The target is the flagellar motor switch protein FliN from Desulfurobacteriaceae, possibly a single domain of it. Its site combines a helical segment, an adjoining loop and a largely hydrophobic strand surface. The binder is a 124-residue nanobody.

Target sequence: MTKQDKRLEDFKDVSLSISLCIGKKFLTLNKILKLKEGDLIEFDKKLEDYLDVYLNGQKFGIGELVIVNDKYSLRLVDLV

Starting nanobody: ELQLVESGGGLVQAGGSLTVSCAASGRTKSIVAIGWSRQAPGKERELVAGIVVGGIINYADSVKGRFTISRDNAKNTLYLQMNSLKPEDTAMYYCAALSLDPVITSDGDFEYYWGQGTQVTVSG

Predicted structure:
């Protein structure tokens, strides 16, 4: 099968925004106003924890960051 | 993997209406876009209508206002309601889906699926 990928022509105008969420943090306004360059904000998730995966703003599943060819990649673990 | 089976095609008079259906089975949760394409004899395949994850719906200009795409997620079924049909709507109608690869790189990886089609013939 010739591999100029004509299969994708049907969806050539489709835009997908993929986002990974490592968490949310609620800070008081007083804490935000005291933030300085170099400060750390710690999230509860550990490096091995799964991340929430969103497509076009809609939760799509969970996944994990992996390295493929020296680049960050997303491996989908479970889908909603 | 993912299977798509179309049904509901047939012969209809110009000005009439017809609904075609697409039953999806297998790895349906990985679908990020699903829609209808058509191909008339001697013409290139064109996307008629599509639904993208997040709720975005797109129509080809040639069918806007006449065709309505919808999806029943509980039944894993995609529909195309075609009204005010014209002879130029005569084509093989294909259900098509774009599915995410289990591993998503910075370049994006997708799998494309389509069914065998259902014939719609509009007589004048």
């Amino acid at each position: 099968m010739t591999k100029q990928d004509k299969r994708l022509e049907d969806f050539k105008d489709v835009s997908l925004s993929i986002s990974l969420c490592i968490g949310k943090k609620f800070l008081t306004l007083n804490k935000i106003l005291k933030l300085k360059e170099g400060d750390l904000i710690e999230f509860d998730k550990k490096l091995e924890d799964y991340l929430d995966v969103y497509l076009n703003g809609q939760k799509f599943g969970i996944g994990e960051l992996v390295i493929v060819n020296d680049k960050y990649s997303l491996r989908l673990v479970d889908l909603v | 993997e993912l299977q798509l089976v179309e049904s509901g095609g047939g012969l209809v008079q110009a000005g009439g209406s017809l609904t075609v259906s697409c039953a999806a089975s297998g790895r349906t949760k990985s679908i990020v876009a699903i829609g209808w394409s058509r191909q008339a004899p001697g013409k290139e395949r064109e996307l008629v209508a599509g639904i993208v994850v997040g709720g975005i719906i797109n129509y080809a200009d040639s069918v806007k206002g006449r065709f309505t795409i919808s999806r029943d997620n509980a039944k894993n079924t995609l529909y195309l309601q075609m009204n005010s049909l014209k002879p130029e709507d005569t084509a093989m109608y294909y259900c098509a889906a774009l599915s995410l690869d289990p591993v998503i790189t910075s370049d994006g990886d997708f799998e494309y699926y389509w069914g065998q089609g259902t014939q719609v013939t509009v007589s004048g």

Numbering is sequential along each chain and follows no antibody scheme. All structures and outcomes come from computation, not experiment.

Initially, binder Val32, Val53 and Leu100 gather around target Phe60, while binder Ala33, Ala96, Leu98 and Tyr112 surround target Phe11. The CDR3 backbone pairs with target Leu74 and Leu76, and framework Ser37 and Arg45 engage target Asp10.

## Candidate 1

The p.Thr28Ile + p.Ser99Gly + p.Leu100Phe variant is predicted to bind less tightly than the starting design, which remains the running best. Thr28 in CDR1 and Ser99 in CDR3 have no stable target contact, whereas Leu100 rests against target Phe60 and Leu76. The variant cannot be placed reliably, so crowding by the ring or loosening by glycine remains conjecture.

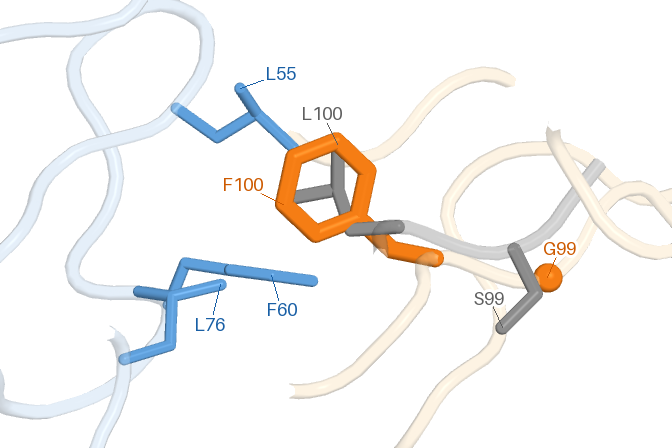
Binder p.Leu100Phe + p.Ser99Gly near target Leu55, Phe60 and Leu76, with old side chains gray, new ones orange and target residues blue. Here and below, any dashes link polar atoms that lie close in one sampled model; a bond that most other predictions lack is treated as absent in the text.

## Candidate 2

Built from the running best, p.Val52Leu + p.Leu100Trp + p.Thr105Gln is modelled as the weaker binder. All three side chains grow: Val52 in CDR2 against target Val14, Leu100 against target Phe60 and Leu76, and Thr105 at the edge of target Ser73. No dependable complex emerges. Excess bulk is plausible but cannot be assigned to one position.

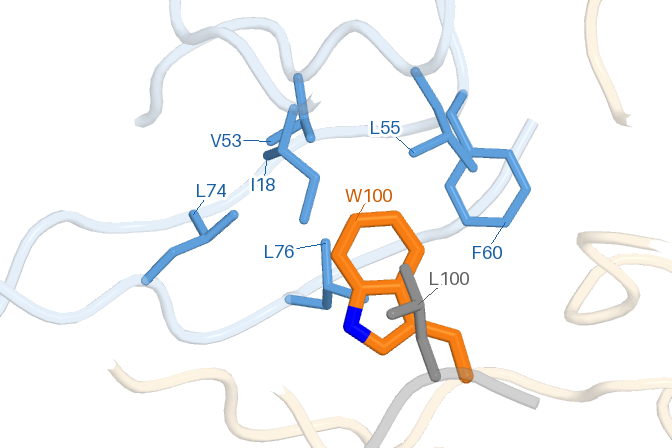
Binder p.Leu100Trp among target Ile18, Leu55, Phe60, Leu74 and Leu76.

## Candidate 3

The binder with p.Pro102Glu + p.Tyr112Ala is predicted to outbind the running best by a wide margin and replaces it. In CDR3, Glu102 keeps the backbone hydrogen bond to target Leu76. Tyr112 lies against target Arg7, Asp10 and Phe11 and hydrogen-bonds to Asp10; Ala112 instead meets Arg7, Leu8 and Phe11 and forms a backbone hydrogen bond to Gln4.

Framework Trp114 now reaches target Lys6 and Arg7 and takes over the bond to Asp10, while binder Lys29 leaves target Val80. Removing the tyrosine ring may let the helix settle closer, although neither substitution is tested separately.

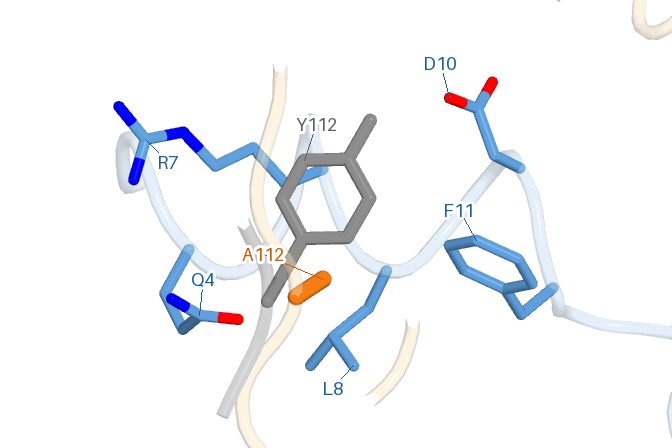
Binder p.Tyr112Ala beside target Gln4, Arg7, Leu8, Asp10 and Phe11.

## Candidate 4

Taken together, p.Val52Thr + p.Ser106Ala + p.Glu111Thr give much weaker predicted binding than the running best. Thr52 loses valine's packing against target Val14, and neighbouring Val53 and Gly54 lose backbone hydrogen bonds to target Asn56 and Gln58. In CDR3, Ala106 still grazes target Lys71, and Thr111 drifts from target Gln4. The losses suggest a disturbed CDR2, which new packing of binder Thr105 against target Ser73 does not offset.

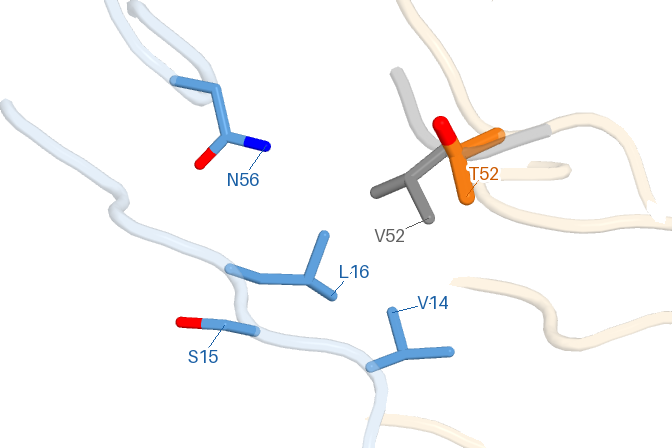
Binder p.Val52Thr near target Val14, Ser15, Leu16 and Asn56.

## Candidate 5

The p.Leu98Pro + p.Leu100Phe + p.Ile104Val variant, derived from the running best, is computed to be far weaker. It alters hydrophobic CDR3 anchors: Leu98 on target Phe11, Leu100 on target Phe60 and Leu76, and Ile104 on target Ile18, Leu74 and Leu76. Proline restricts the backbone, phenylalanine adds bulk and valine shortens reach, but no trustworthy structure shows which matters.

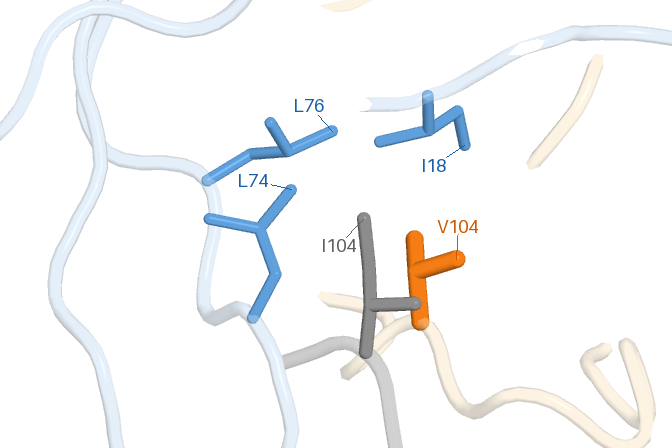
Binder p.Ile104Val beside target Ile18, Leu74 and Leu76.

## Candidate 6

The binder with p.Glu111Thr is expected to underperform the running best severely. Either side chain only brushes target Gln4. However, adjacent Ala112 loses its bond to Gln4 and its packing against target Phe11, and binder Ala33 leaves target Val14. The cost appears indirect, perhaps reflecting how this version of CDR3 accommodates a β-branched residue.

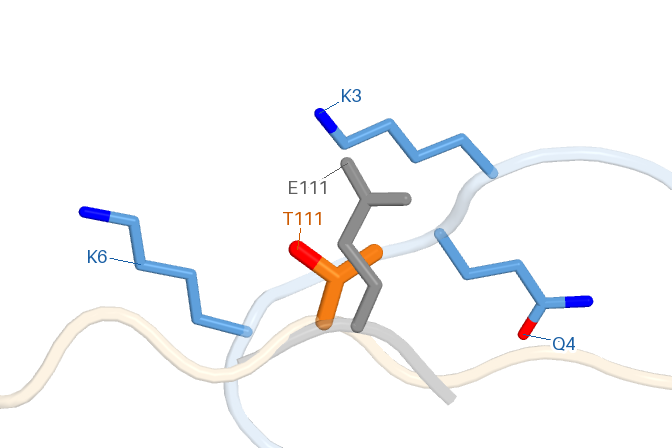
Binder p.Glu111Thr near target Lys3, Gln4 and Lys6.

## Candidate 7

Taken alone, p.Val52Thr is predicted to make binding much less tight than in the running best. A hydroxyl replaces a methyl group in the side chain that meets target Val14, and the complex becomes uncertain. In this background, the nonpolar contact seems important.

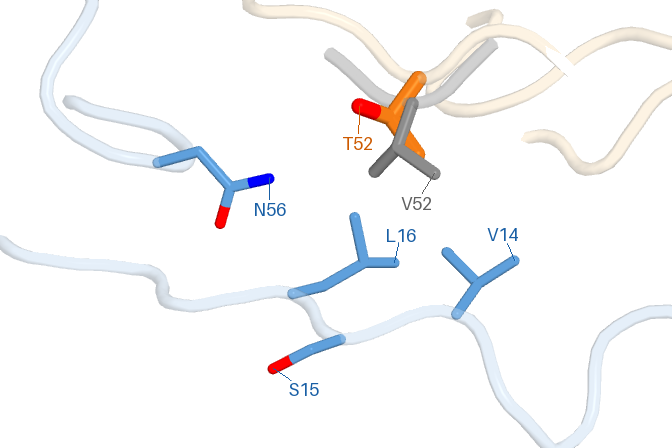
Binder p.Val52Thr facing target Val14, Ser15, Leu16 and Asn56.

## Candidate 8

Built from the running best, p.Ile34Val is modelled as neither clearly stronger nor weaker and is not carried forward. Both residues at this CDR1 position merely skim target Phe11, so the deleted carbon probably contributes little.

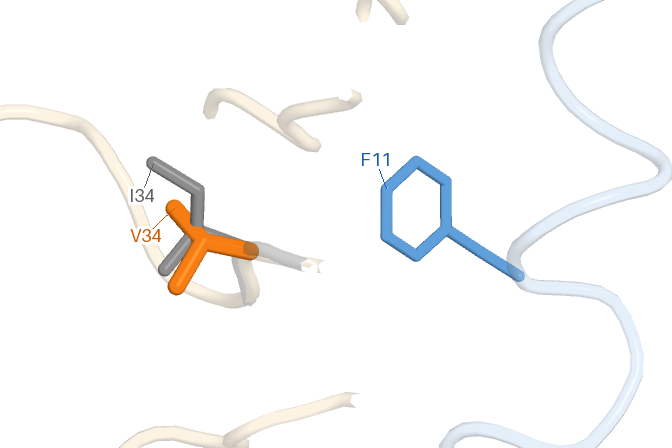
Binder p.Ile34Val beside target Phe11.

## Candidate 9

The binder with p.Ser106Ala is predicted to underperform the running best. The CDR3 residue loses its hydroxyl but stays in marginal contact with target Lys71. The contacts do not explain the decline.

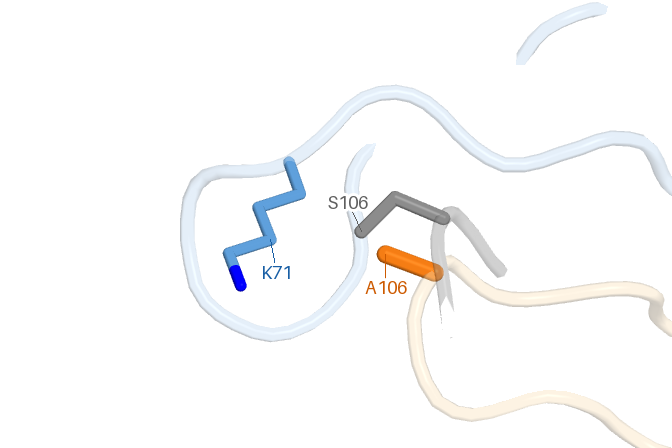
Binder p.Ser106Ala beside target Lys71.

## Candidate 10

The p.Val32Ile + p.Leu98Ile + p.Asp101Thr variant is expected to bind far less tightly than the running best. Val32 in CDR1 nestles among target Leu16, Leu55 and Phe60, Leu98 meets target Phe11, and Asp101 grazes target Leu76. No reliable arrangement is found for the variant. Both isoleucines preserve hydrophobicity, so altered shape or the lost aspartate may be responsible.

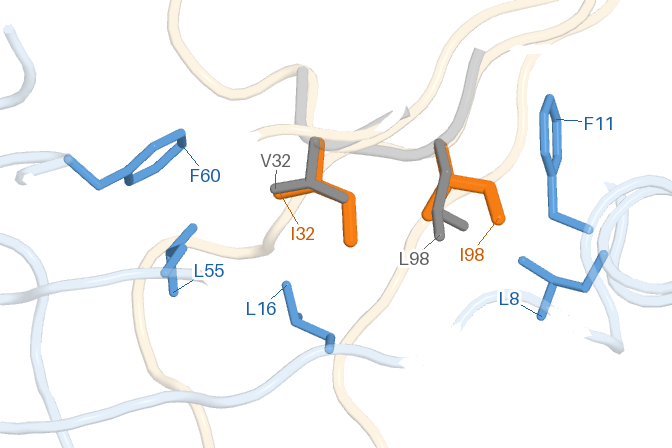
Binder p.Val32Ile + p.Leu98Ile near target Leu8, Phe11, Leu16, Leu55 and Phe60.

## Candidate 11

Made from the running best, p.Leu98Tyr + p.Asp101Pro + p.Glu102Asp is the weaker binder by prediction. Tyr98 keeps target Phe11 and adds Lys12, Pro101 stays peripheral to target Leu76, and Asp102 retains the backbone bond there. The framework gains packing on the helix, but binder Val32, Ala33 and Gly54 lose target Phe60, Val14 and Gln58, respectively. Gains near the helix seem to come at the expense of CDR1 and CDR2.

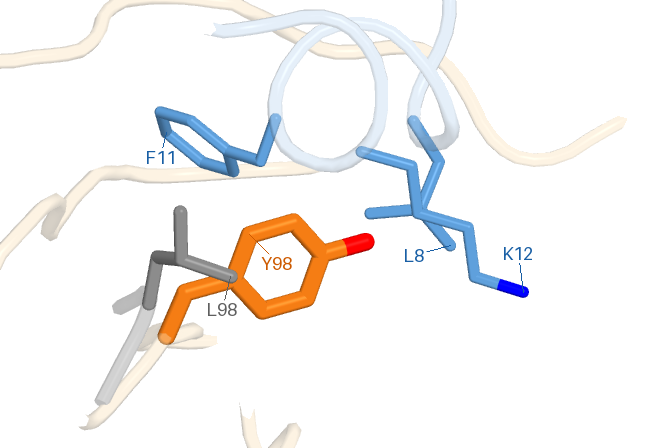
Binder p.Leu98Tyr beside target Leu8, Phe11 and Lys12.

## Candidate 12

The binder with p.Phe110Val is computed to fall far short of the running best. The CDR3 phenylalanine lies against target Leu16, whereas valine only brushes target Leu8. Binder Ala112 also loses its bond to target Gln4. Valine is probably too short to replace the ring.

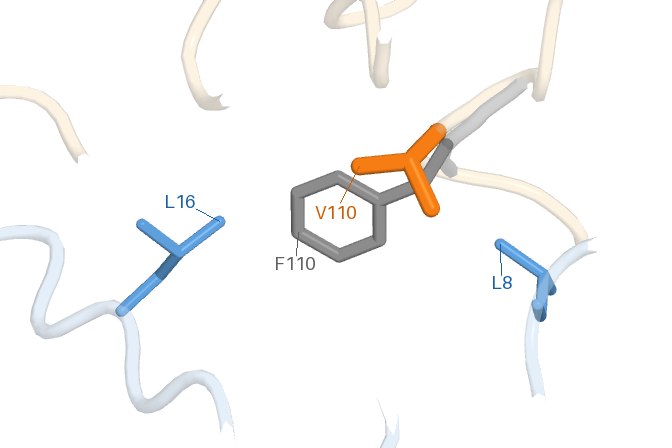
Binder p.Phe110Val near target Leu8 and Leu16.

## Candidate 13

On its own, p.Gly54Arg gives weaker predicted binding than the running best. In CDR2, glycine's backbone bond to target Gln58 gives way to arginine packing against target Leu55 and Gln58 and bonding to the Lys59 backbone. Target Ile18 passes from binder Ile104 to Leu100 and Phe110, while binder Ala33 and Trp114 lose target Val14 and Lys6, respectively. The long side chain may shift the whole interface.

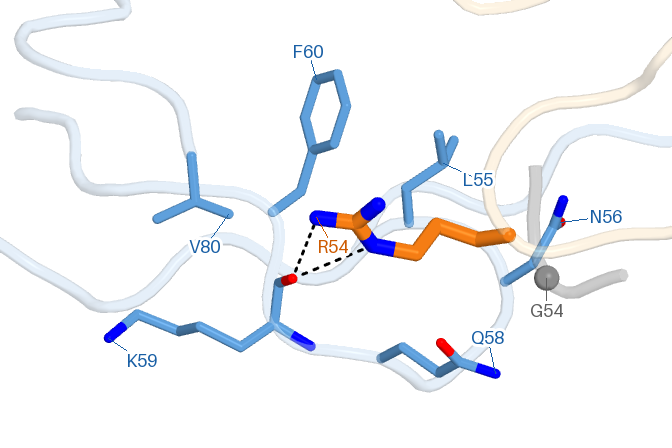
Binder p.Gly54Arg near target Leu55, Asn56, Gln58, Lys59 and Phe60.

## Candidate 14

Built from the running best, p.Val52Ala is modelled as much the weaker binder. No convincing complex is obtained. Alanine remains nonpolar but may not reach target Val14, suggesting that size matters at this position.

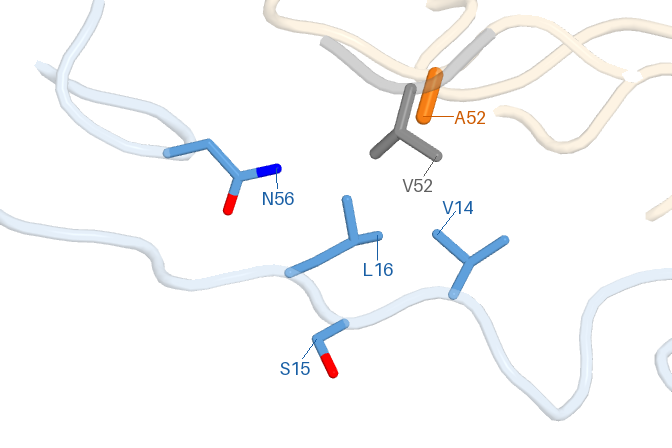
Binder p.Val52Ala near target Val14, Ser15, Leu16 and Asn56.

## Candidate 15

The binder with p.Val52Thr + p.Asp109Gly + p.Glu111Thr is predicted to outbind the running best, and all three substitutions are carried forward. Thr52 trades packing against target Val14 for light contact with Val14, Ser15, Leu16 and Asn56. Position 109 has no persistent target contact before or after, and position 111 still grazes target Gln4. Binder Thr105 gains target Ser73, while binder Ile104 loses target Ile18.

Each threonine is strongly unfavorable alone, as is the pair with p.Ser106Ala. Gly109 may therefore let CDR3 accommodate them, through added flexibility or removed charge. It is never tested alone, however, and the contacts reveal no clear mechanism.

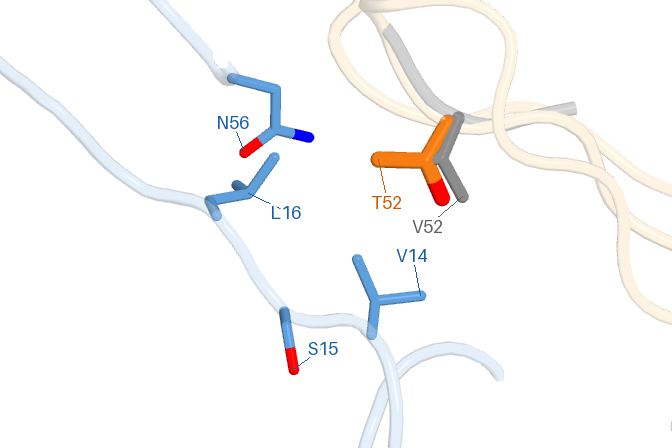
Binder p.Val52Thr alongside target Val14, Ser15, Leu16 and Asn56.

## Candidate 16

The single-substitution p.Leu100Ile variant is expected to bind more tightly than the running best and succeeds it. Isoleucine keeps leucine's partners, target Phe60 and Leu76. Elsewhere, binder Lys29, Arg45 and Val53 gain packing against target Val80, Asp10 and Asn56, respectively. Moving the branch point without adding volume may seat the binder better, in contrast to the aromatic residues tried here in combinations.

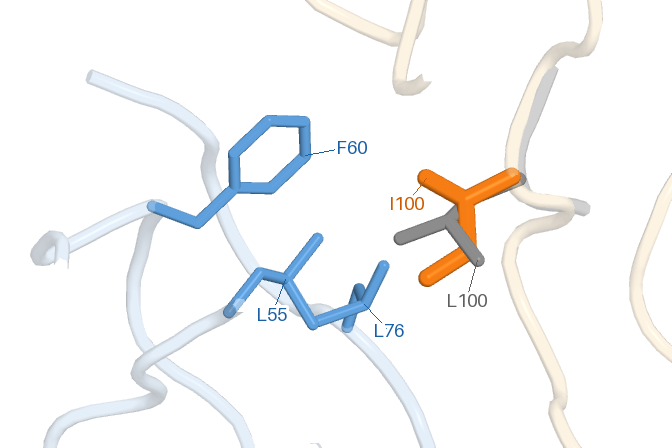
Binder p.Leu100Ile beside target Leu55, Phe60 and Leu76.

## Candidate 17

Derived from the running best, p.Leu98Pro + p.Glu102Asp is computed to be far weaker. Glu102 by now packs against target Arg75 and forms a salt bridge with it; the shorter aspartate keeps only the backbone bond to target Leu76. Pro98 retains target Phe11 and adds Leu8, but binder Ala33, Val53 and Gly54 lose contacts with target Val14, Asn56 and Gln58, respectively. Both the broken ion pair and a constrained loop could contribute.

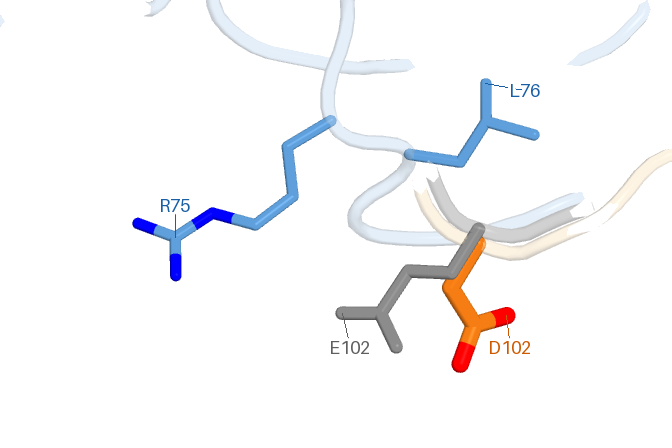
Binder p.Glu102Asp beside target Arg75 and Leu76.

## Candidate 18

The binder with p.Arg27Gly + p.Thr105Phe + p.Ser106Val is predicted to underperform the running best by a large margin. Gly27 in CDR1 gives up a faint contact with target Leu79, Phe105 keeps target Val68 but loses Ser73, and Val106 still skims target Lys71. Binder Thr52 gains a hydrogen bond to target Asn56 and binder Ile104 regains target Ile18, but packing against target Val14, Asn56 and Val80 is lost. The ring may fit this strand surface poorly, though its effect is not isolated.

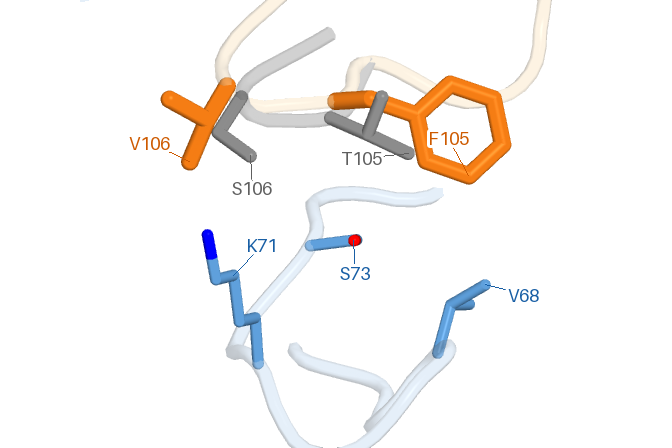
Binder p.Thr105Phe + p.Ser106Val near target Val68, Lys71 and Ser73.

## Resulting design and target preferences

Candidate 16 is the overall best, carrying p.Val52Thr + p.Leu100Ile + p.Pro102Glu + p.Asp109Gly + p.Glu111Thr + p.Tyr112Ala. Its predicted binding far exceeds that of the starting design, and its interface is modelled with moderate confidence.

Final nanobody: ELQLVESGGGLVQAGGSLTVSCAASGRTKSIVAIGWSRQAPGKERELVAGITVGGIINYADSVKGRFTISRDNAKNTLYLQMNSLKPEDTAMYYCAALSIDEVITSDGGFTAYWGQGTQVTVSG

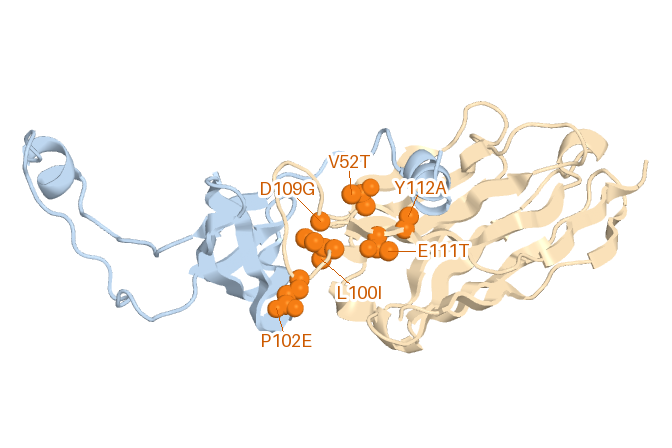
The whole final complex, with the target pale blue, the binder pale orange and side chains that differ from the start as orange spheres.

The predictions favor aliphatic side chains at binder Val32, Val53, Ile100 and Ile104 against the target's hydrophobic strands, with CDR3 backbone pairing to target Leu74 and Leu76. They also favor binder Phe110 for its reach to target Leu16, and Glu102 for its reach to target Arg75. At the helix, the preferred arrangement places binder Ala33, Ala96, Leu98 and a small Ala112 around target Phe11, while binder Ser37, Arg45 and Trp114 supply polar partners for target Asp10.

The predictions disfavor alanine at binder position 52 or 106, arginine at 54 and valine at 110. Every combination with an aromatic residue at 100 or a replacement for Leu98 also fares worse, and new local contacts often fail to repay losses in CDR1 and CDR2. Threonines at 52 and 111 are favored only together with Gly109, so these three are best kept as a set.